Changing a nanobody one step at a time against a paraquat-inducible protein A target

The target is a putative paraquat-inducible protein A from Sphingomonadaceae, and the chain shown may be only one domain of it.

Target sequence: MSFPNETLDAAHRHSANHKAELERSEVCGCFFCEKAFAVKDIAEWVDDESGTALCPRCGVDAVIGSASGFPVADAKFIGAMRERWFN

The binder is a nanobody, a single antibody domain that reaches its target mainly through three loops, CDR1, CDR2 and CDR3.

Starting binder sequence: QVQLVESGGGLVQAGGSLRLSCAASGSTSNTYLEGWYRQAPGKQRELVAAISYKGITFYADSVKGRFTISRDNAKNTVYLQMNSLKPGDTAVYYCNLRTREGYYRDDYWGQGTQVTVSS

Predicted structure:
């Protein structure tokens, strides 16, 4: 399954300044290391206007929460995000 | 500003080894990801290996078990140890360093070092 670039770009906008959204999320996904985790597992935040999470597994600021409406636990979606933003 | 200088490339026989170095200078304190990419003629550049500031490593399937990325923080240098080299590893290898400061994310690239593996 492929995702349109517009979808992947829209999802990327949810990877920063997103602390409140992550706190409403049932699950978070990292599109660099492709691991999923709960918001409570996030230990480090970028000190910016609204907070940007660092992935608790790899440390990259590539976290998207499920409250964004994107399928952050879906391996095909997370893989497409990684391909677009890290390859 | 960050400047990256790769070294260690060259010609090697298949089965041999090379160690690439990427020395970083300038404002590197906000580095969160460093990696090696390679590009062979007529192909797209591909990520070979990466290391996060937490030391978590990633490898492309084609190099797993043969290549090792590592980091020397005191020298601000990232290494790629390449063992059991194959002709298919022939490419220009580029060092990449990514920084963040607040909202801003920057990519820095070296000029590349040629690796040629002869059969």
């Amino acid at each position: 399954m492929s995702f349109p670039n517009e979808t992947l770009d829209a999802a990327h906008r949810h990877s920063a300044n997103h602390k409140a959204e992550l706190e409403r999320s049932e699950v978070c996904g990292c599109f660099f290391c492709e691991k999923a985790f709960a918001v409570k597992d996030i230990a480090e935040w970028v000190d910016d206007e609204s907070g940007t999470a660092l992935c608790p597994r790899c440390g990259v600021d590539a976290v998207i929460g499920s409250a964004s409406g994107f399928p952050v636990a879906d391996a095909k979606f997370i893989g497409a995000m990684r391909e677009r933003w890290f390859n | 500003q960050v400047q990256l200088v790769e070294s260690g490339g060259g010609l090697v026989q298949a089965g041999g080894s090379l160690r690439l170095s990427c020395a970083a200078s300038g404002s590197t304190s906000n580095t969160y990801l460093e990696g090696w990419y390679r590009q062979a003629p007529g192909k797209q550049r591909e990520l070979v290996a990466a290391i996060s500031y937490k030391g978590i490593t990633f490898y492309a399937d084609s190099v797993k078990g043969r290549f090792t990325i590592s980091r020397d923080n005191a020298k601000n240098t990232v290494y790629l140890q390449m063992n059991s080299l194959k002709p298919g590893d022939t490419a220009v290898y580029y060092c990449n360093l990514r920084t963040r400061e607040g909202y801003y994310r920057d990519d820095y690239w070296g000029q590349g070092t040629q690796v040629t593996v002869s059969s």

Residues are numbered sequentially along each chain as shown, not by an antibody scheme. Structures and binding outcomes here are all computed; none is an experimental finding.

The site on the target combines two kinds of surface. One is greasy, with Phe32, Leu54, Val60 and Phe86. The other is acidic, with Glu44, Asp47, Asp48, Glu49 and Asp61. Between them run Cys55 to Gly59, a loop stretch that offers backbone groups, and the chain ends nearby at Asn87. In the starting model, the binder's Leu33 sits against Phe32, Val60 and Phe86, while its Lys54 pairs with Glu44 and its Arg100 and Arg105 pair with Asp61. Each mutant below is compared with the parent, meaning the best design so far. As you read, try to guess each outcome from the contacts before going on.

The first mutant carries one substitution in CDR2, Ile56 to Val. In the parent, Ile56 rests on the target's Cys58. Scoring of Ile56 to Val against the target places it above the parent, a predicted gain, so Val56 is carried forward. Val56 keeps the contact with Cys58 and is one carbon smaller. Nearby, Ser52 and Lys54 now also touch Cys58, so the shorter side chain may allow a closer fit.

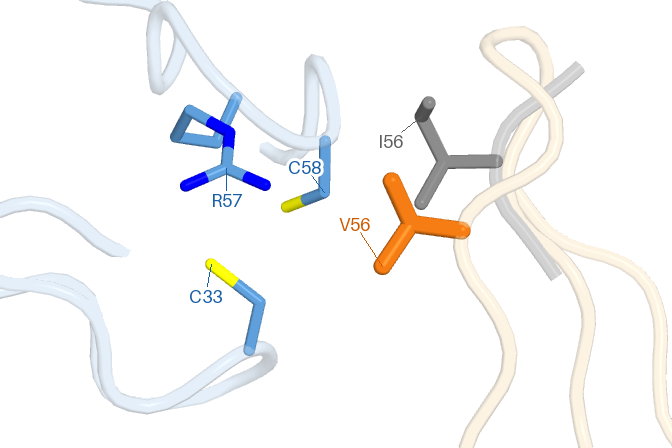
Close-up of Ile56 to Val, with the old side chain in gray, the new one in orange, and the target's Cys33, Arg57 and Cys58 in blue. Only one of the repeated predictions is pictured each time, with dashes for its possible hydrogen bonds; the description keeps to bonds found in a majority of the models.

The next mutant pairs Leu33 to Met in CDR1 with Arg100 to Lys in CDR3. In the parent, Leu33 lies against Phe32 and Phe86 of the target, and Arg100 touches Leu54 and hydrogen-bonds to the backbone of Gly59. With both substitutions in place, the binder is predicted to underperform the parent by a wide margin, and the parent stays. The model gives no reliable placement for this mutant, so there are no new contacts to read, and the two changes cannot be told apart.

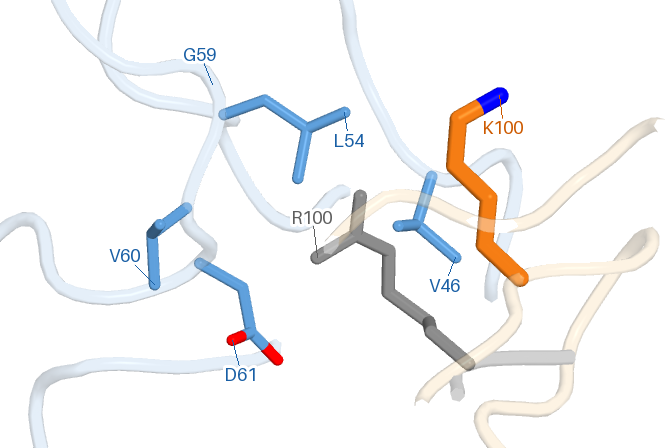
Close-up of Arg100 to Lys, with the target's Val46, Leu54, Gly59, Val60 and Asp61.

Now a single substitution in CDR3, Arg105 to Lys. Arg105 forms a salt bridge with the target's Asp61. From what the model says, Arg105 to Lys likely has no effect on binding, and the parent keeps its arginine. Lys105 forms the same salt bridge. Both side chains are long and positively charged, which probably explains the tie.

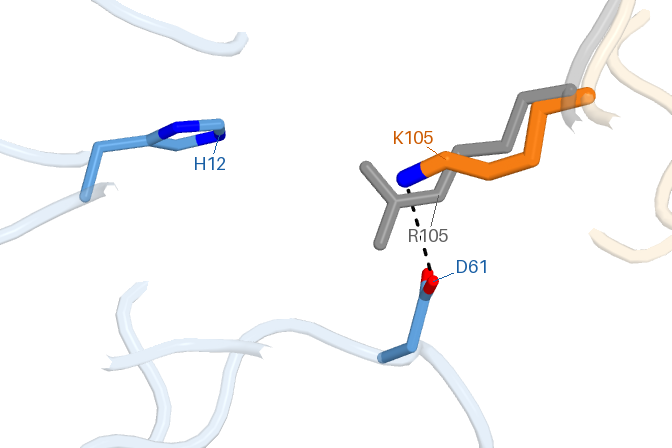
Close-up of Arg105 to Lys, with the target's His12 and Asp61.

Back at position 100, the substitution is Arg100 to Asp, alone this time. The arginine still has its contacts with Leu54 and the Gly59 backbone. It is Arg100 to Asp that is being evaluated, and the resulting mutant is predicted to be a much looser binder of the target than the parent, which is retained. Again the model finds no dependable placement. A likely reason is charge: aspartate puts a negative group near a target surface already rich in acids.

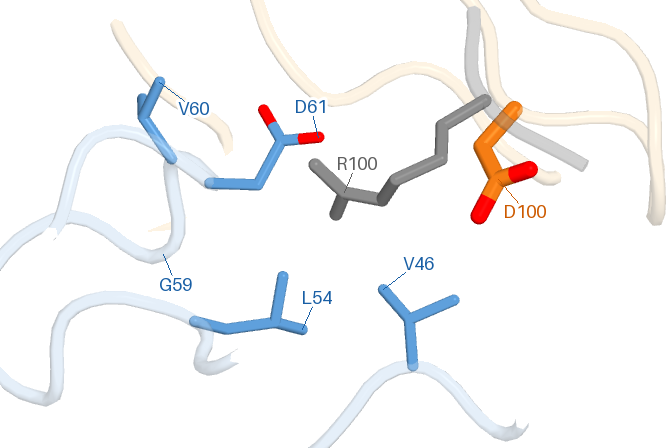
Close-up of Arg100 to Asp, the mutant laid onto the parent's pose, with the target's Val46, Leu54, Gly59, Val60 and Asp61.

Three substitutions come together next: Tyr32 to Gln in CDR1, and Tyr53 to Ile and Phe58 to Leu in CDR2. In the parent, Tyr32 rests on Val60, Tyr53 hydrogen-bonds to Glu44 and touches Gly59, and Phe58 lies against Phe32 and Arg82. Scoring of the trio against the target places it above the parent, a predicted improvement, and all three are carried forward. Gln32 now hydrogen-bonds to the backbone of Gly59 and Asp61, Ile53 keeps Gly59 but gives up Glu44, and Leu58 keeps both of its neighbors. Arg100 also gains a salt bridge with Asp48. The polar glutamine may suit the exposed backbone here, but the gain belongs to the set, not to any one member.

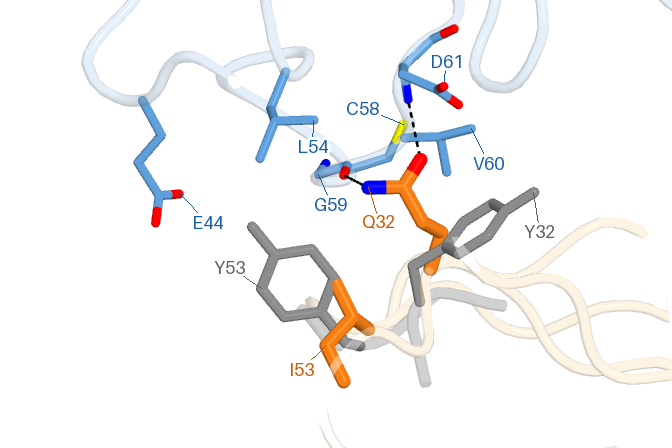
Close-up of Tyr32 to Gln and Tyr53 to Ile, with the target's Glu44, Leu54, Cys58, Gly59, Val60 and Asp61.

The following mutant combines Lys54 to Ile, Leu58 to Glu and Arg98 to Leu. Lys54 pairs with Glu44 and touches Cys58 and Gly59; Leu58 sits on Phe32 and Arg82; Arg98, in CDR3, hydrogen-bonds to the backbone of Trp85 and lies against Phe86. With these three in place, the binder is predicted to fall far short of the parent, which stands. Ile54 holds only Gly59, Glu58 gains a salt bridge with Arg82, and Leu98 keeps Phe86 without the hydrogen bond. The whole binder also shifts, and Leu47 loses its contacts with Asn87. Two positive charges facing this site are gone, which plausibly hurts, though the shares cannot be separated.

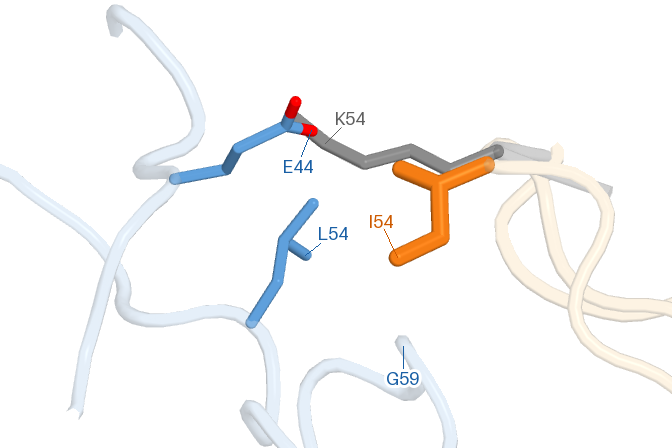
Close-up of Lys54 to Ile, the parent laid onto the mutant's pose, with the target's Glu44, Leu54 and Gly59.

Another triple follows: Ala50 to Asp and Ser52 to Leu in CDR2, with Tyr103 to Leu in CDR3. Ala50 touches Phe32, Ser52 hydrogen-bonds to the backbone of Cys58 and rests on that residue, and Tyr103 lies against Glu49. From what the model says, this combination likely diminishes binding severely, and the parent is unchanged. No trustworthy placement results. A charged group facing Phe32 and the loss of the serine's hydroxyl are both plausible faults, but nothing here isolates either.

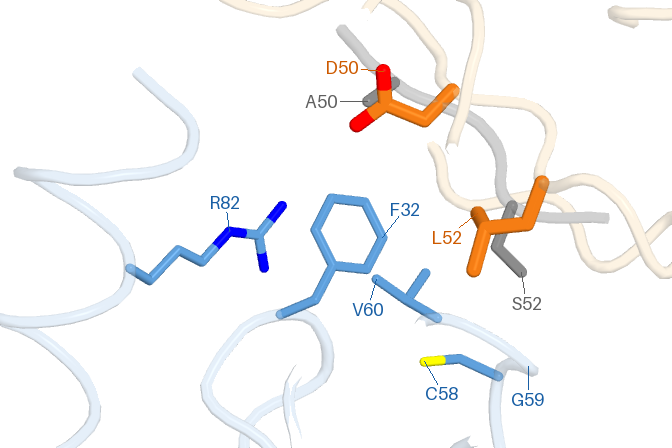
Close-up of Ser52 to Leu and Ala50 to Asp, with the target's Phe32, Cys58, Gly59, Val60 and Arg82.

Position 56 returns with Val56 to Trp. The valine sits on Cys58. It is Val56 to Trp that is being evaluated, and the resulting mutant is predicted to be a far looser binder of the target than the parent, so valine remains. Trp56 actually touches more of the target: Phe32, Cys33, Arg57 and Cys58. Yet Gln32, Leu47 and Ile53 each lose a contact. The bulky ring probably costs its neighbors more than it earns.

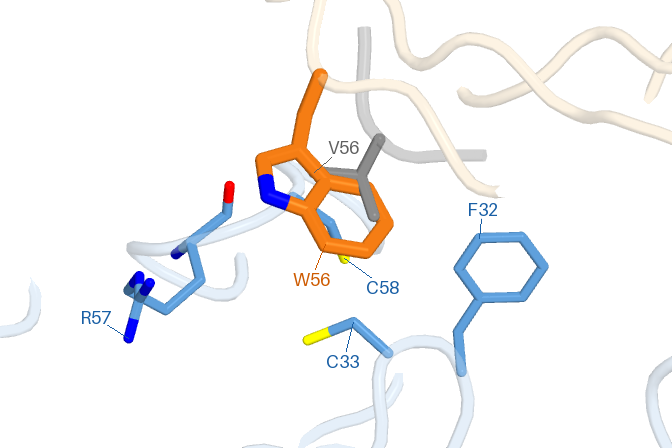
Close-up of Val56 to Trp, with the target's Phe32, Cys33, Arg57 and Cys58.

In CDR3, two neighbors change at once: Gly102 to Tyr and Tyr103 to Ser. Gly102 only grazes Val46, Asp47 and Asp48, while Tyr103 rests on Glu49. Scoring of the pair against the target places it above the parent, again by prediction, and both are carried forward. The modelled contacts hardly account for this. Tyr102 still makes only light contact with the same three residues, and Ser103 is left with marginal contact to Asn17 and Asp48.

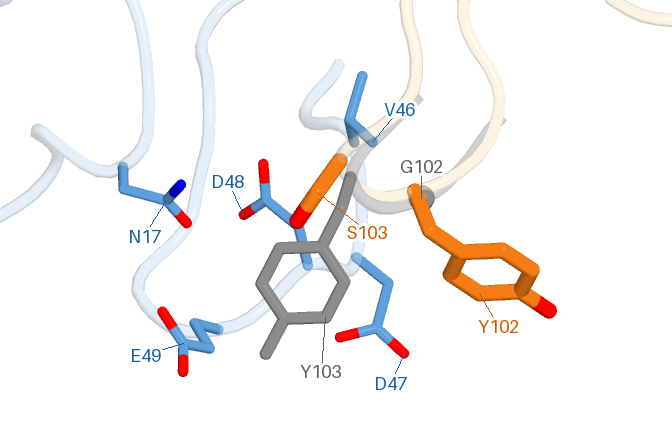
Close-up of Gly102 to Tyr and Tyr103 to Ser, with the target's Asn17, Val46, Asp47, Asp48 and Glu49.

The next substitution is Arg98 to Phe, by itself. Arg98 hydrogen-bonds to the Trp85 backbone and lies along Phe86. With Arg98 to Phe in place, the binder is predicted to do much worse than the parent, which keeps its arginine. Phe98 leaves both residues and makes only slight contact with Asp61, and Arg105 loses its hydrogen bonds to Ser15. Phenylalanine's side chain cannot hydrogen-bond as arginine's does, a likely part of the loss.

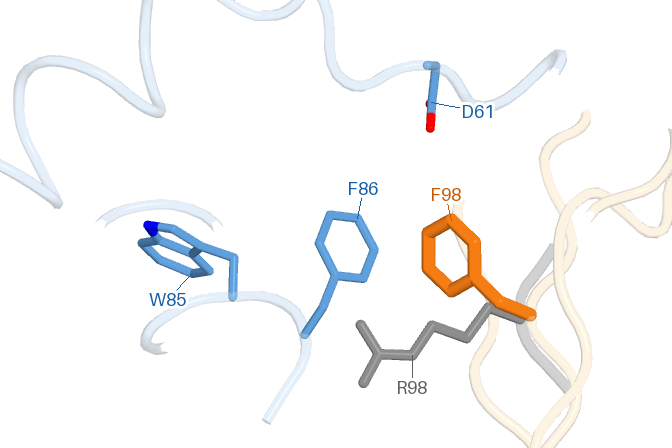
Close-up of Arg98 to Phe, with the target's Asp61, Trp85 and Phe86.

Three positions change in the mutant that follows: Leu58 to Tyr, Arg98 to Ile and Arg105 to Asn. Leu58 covers Phe32 and Arg82, and Arg98 holds Trp85 and Phe86. Arg105 now does more than pair with Asp61; it also hydrogen-bonds to His12 and Ser15. From what the model says, the three together likely diminish binding greatly, and the parent stands. The binder has no reliable modelled placement. Removing two positive charges from an acidic site is a plausible cause, with the role of Tyr58 left open.

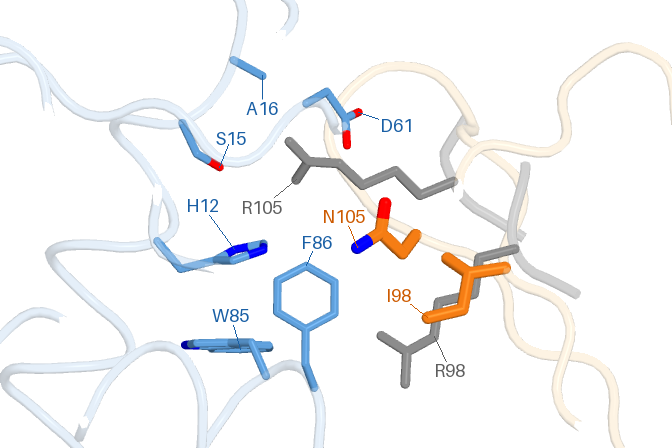
Close-up of Arg105 to Asn and Arg98 to Ile, with the target's His12, Ser15, Ala16, Asp61, Trp85 and Phe86.

Two CDR3 arginines are replaced next, Arg98 to Leu and Arg100 to Leu. Arg98 has its usual contacts with Trp85 and Phe86. Arg100 forms salt bridges with Asp48 and Asp61, hydrogen-bonds to Thr52 and touches Val46. It is this double substitution that is being evaluated, and the resulting mutant is predicted to be a much looser binder of the target than the parent, which is kept. Leu98 finds no steady partner, and Leu100 merely rests on Asp61. Leucine carries no charge to answer the acids, a likely reason, although the two losses are not separated.

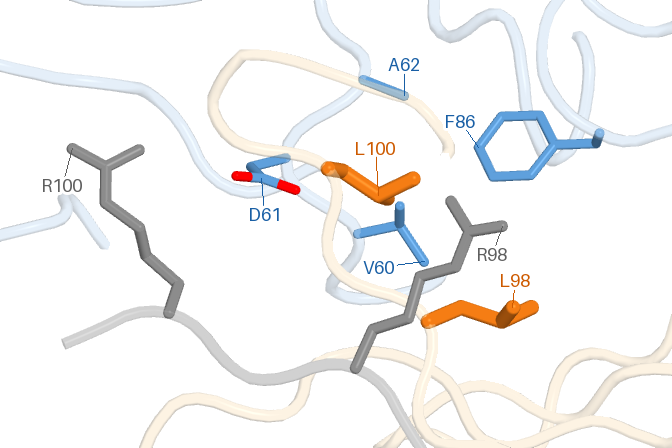
Close-up of Arg100 to Leu and Arg98 to Leu, the parent laid onto the mutant's pose, with the target's Val60, Asp61, Ala62 and Phe86.

Leu58 to Ala in CDR2 now comes with Asp107 to Glu in CDR3. Leu58 touches Phe32 and Arg82; Asp107 has no steady contact with the target. Scoring of the pair against the target places it above the parent, a predicted gain, and both are carried forward. Ala58 keeps Phe32 and releases Arg82, Glu107 still touches nothing steadily, and Gln32 regains contact with Asp61. The smaller side chain may ease the fit, but the contacts do not settle which change matters.

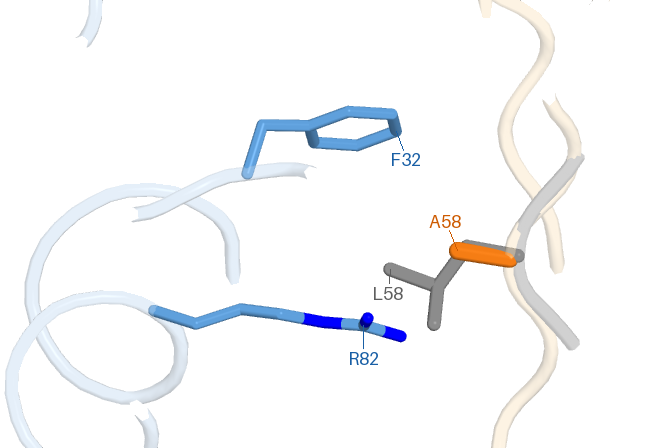
Close-up of Leu58 to Ala, with the target's Phe32 and Arg82.

The next pair is Ile53 to Glu and Arg98 to Lys. Ile53 sits on Gly59, and Arg98 keeps its hold on Trp85 and Phe86. With both in place, the binder is predicted to underperform the parent badly, and the parent remains. Glu53 has only faint contact with Cys58 and Gly59, and Lys98 has no steady contact at all. Arg100 also loses its salt bridge with Asp48. Adding a negative charge to a site with many acids probably does not help, but the two effects are mixed.

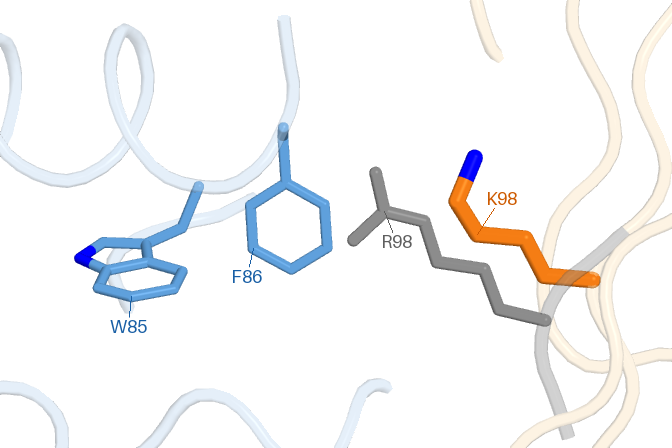
Close-up of Arg98 to Lys, with the target's Trp85 and Phe86.

Lys54 to Asp is tried alone. Lys54 pairs with Glu44, hydrogen-bonds to the backbone of Pro56 and touches Cys58 and Gly59. From what the model says, Lys54 to Asp likely diminishes binding, a clear loss but not among the most severe, and lysine stays. Asp54 keeps Cys58 and hydrogen-bonds to the backbone of Gly59, which may soften the effect. The pairing with Glu44 is gone, as expected for two negative charges.

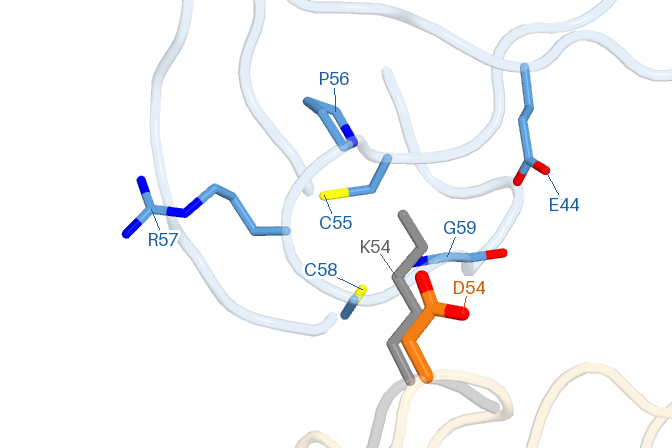
Close-up of Lys54 to Asp, with the target's Glu44, Cys55, Pro56, Arg57, Cys58 and Gly59.

Then Ala50 to Leu is joined with Arg105 to Phe. Ala50 rests on Phe32, and Arg105 pairs with Asp61 and hydrogen-bonds to Ser15. It is this pair that is being evaluated, and the resulting mutant is predicted to be a far looser binder of the target than the parent, which is retained. Leu50 still meets Phe32, but Phe105 has only a weak touch on Asp61, and Tyr37 and Leu47 lose their contacts with Asn87. Loss of the positive charge at 105 is a likely contributor; the larger residue at 50 may be another.

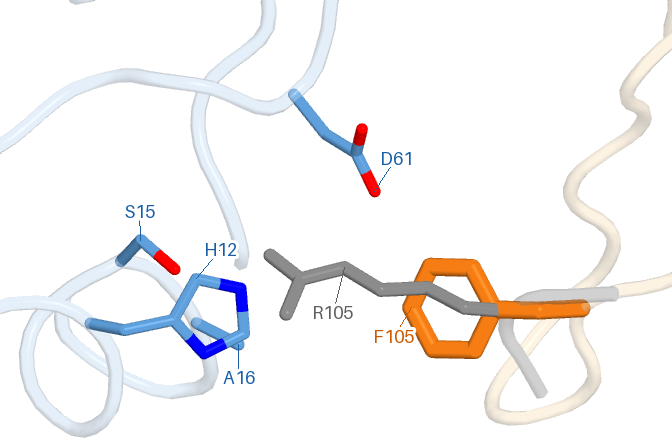
Close-up of Arg105 to Phe, with the target's His12, Ser15, Ala16 and Asp61.

Tyr102 to Arg is a single substitution in CDR3. Tyr102 by now lies against Asp47 and Asp48. Scoring of Tyr102 to Arg against the target places it level with the parent, by prediction, and tyrosine is kept. Arg102 forms a salt bridge with Asp47 and hydrogen-bonds to its backbone. One kind of contact seems to be traded for another of similar worth.

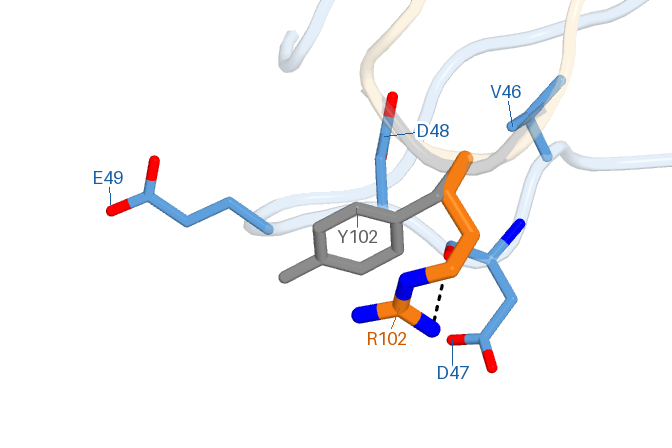
Close-up of Tyr102 to Arg, with the target's Val46, Asp47, Asp48 and Glu49.

Gln32 to Tyr, which restores the starting residue, is paired with Ser103 to Gly. Gln32 hydrogen-bonds to the backbone of Asp61 and rests on that residue, while Ser103 has only light contact with Asn17, Asp48 and Glu49. With both in place, the binder is predicted to trail the parent by a wide margin, and the parent stays. Tyr32 returns to Val60 and gives up Asp61, and Gly103 just reaches Asp48. Losing the glutamine's hydrogen bond probably contributes, though glycine's share is unknown.

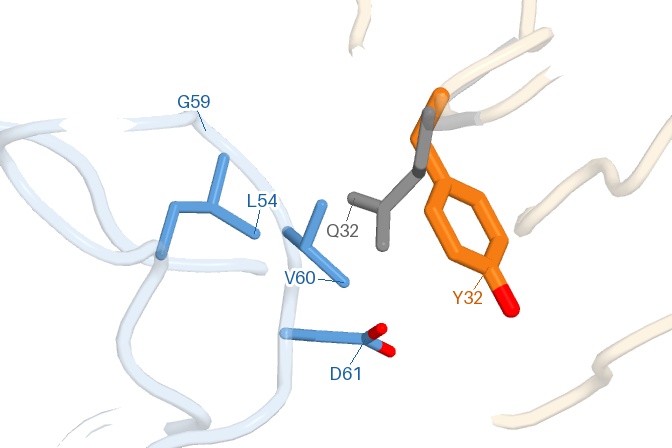
Close-up of Gln32 to Tyr, with the target's Leu54, Gly59, Val60 and Asp61.

Val56 to Phe comes together with Arg105 to Thr. Val56 touches Arg57 and Cys58, and Arg105 holds Asp61 and Ser15. From what the model says, this pair likely diminishes binding strongly, and the parent is unchanged. Phe56 reaches Phe32, Cys33 and Cys58, while Ala58 loses Phe32 and Thr105 has little left of Asp61. An uncharged, shorter residue at 105 and a bulky ring at 56 are both plausible causes, not separated here.

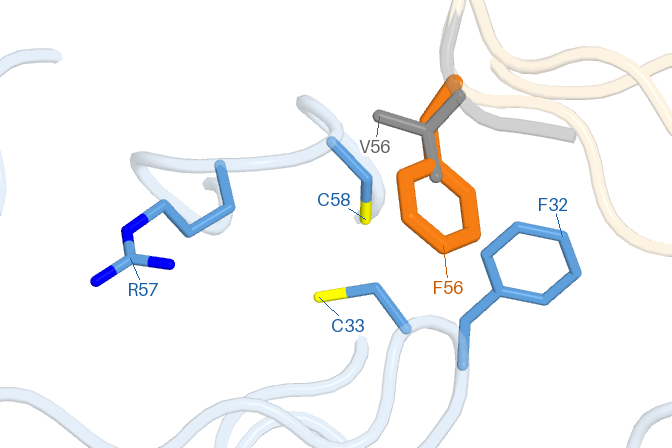
Close-up of Val56 to Phe, with the target's Phe32, Cys33, Arg57 and Cys58.

The overall best design is therefore the mutant that gained Ala58 and Glu107. It differs from the starting binder by Tyr32 to Gln, Tyr53 to Ile, Ile56 to Val, Phe58 to Ala, Gly102 to Tyr, Tyr103 to Ser and Asp107 to Glu, and it is predicted to bind far better than that start.

Final binder sequence: QVQLVESGGGLVQAGGSLRLSCAASGSTSNTQLEGWYRQAPGKQRELVAAISIKGVTAYADSVKGRFTISRDNAKNTVYLQMNSLKPGDTAVYYCNLRTREYSYRDEYWGQGTQVTVSS

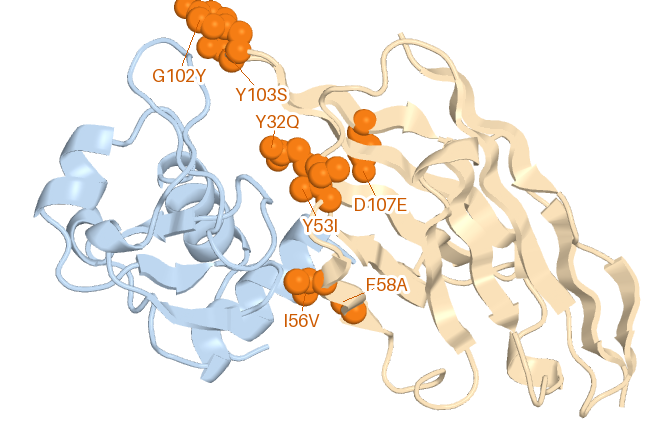
The whole final complex, target in pale blue and binder in pale orange, with the side chains that differ from the start as orange spheres.

What does this target want from a binder? Above all, the predictions favor positive charge facing its acids. Arg100 answers Asp48 and Asp61, and every replacement tried there falls far behind; aspartate does so alone, lysine and leucine only in company. At 105, arginine serves Asp61 and Ser15. Lysine matches it in an early parent, while asparagine, phenylalanine and threonine appear only in combinations that fail. At 54, lysine pairs with Glu44, and aspartate alone is predicted to be worse.

Arg98 has a different task, reaching the Trp85 backbone and Phe86. Phenylalanine alone fails there, and no mutant with leucine, isoleucine or lysine does well, so neither grease nor charge by itself appears to be enough.

In CDR2 the predictions favor small side chains against Phe32 and Cys58. Valine at 56 beats isoleucine, and tryptophan is far worse despite touching more. Alanine at 58 arrives with a gain, and Ala50 and Ser52 are best left alone, but the evidence at these three positions comes from combined changes. Gln32, with its hydrogen bond to the Asp61 backbone, looks preferable to tyrosine, with the same caution. Position 102 accepts tyrosine or arginine beside Asp47. Leu33, Tyr37 and Leu47 complete the contact with Phe32, Phe86 and Asn87; of these only Leu33 was varied, and only alongside another change.

The things to avoid, on these predictions, are acids at 54 and 100, bulky rings at 56, and the loss of arginine at 98 or 100. A larger count of contacts is also a poor guide on its own, as Trp56 shows.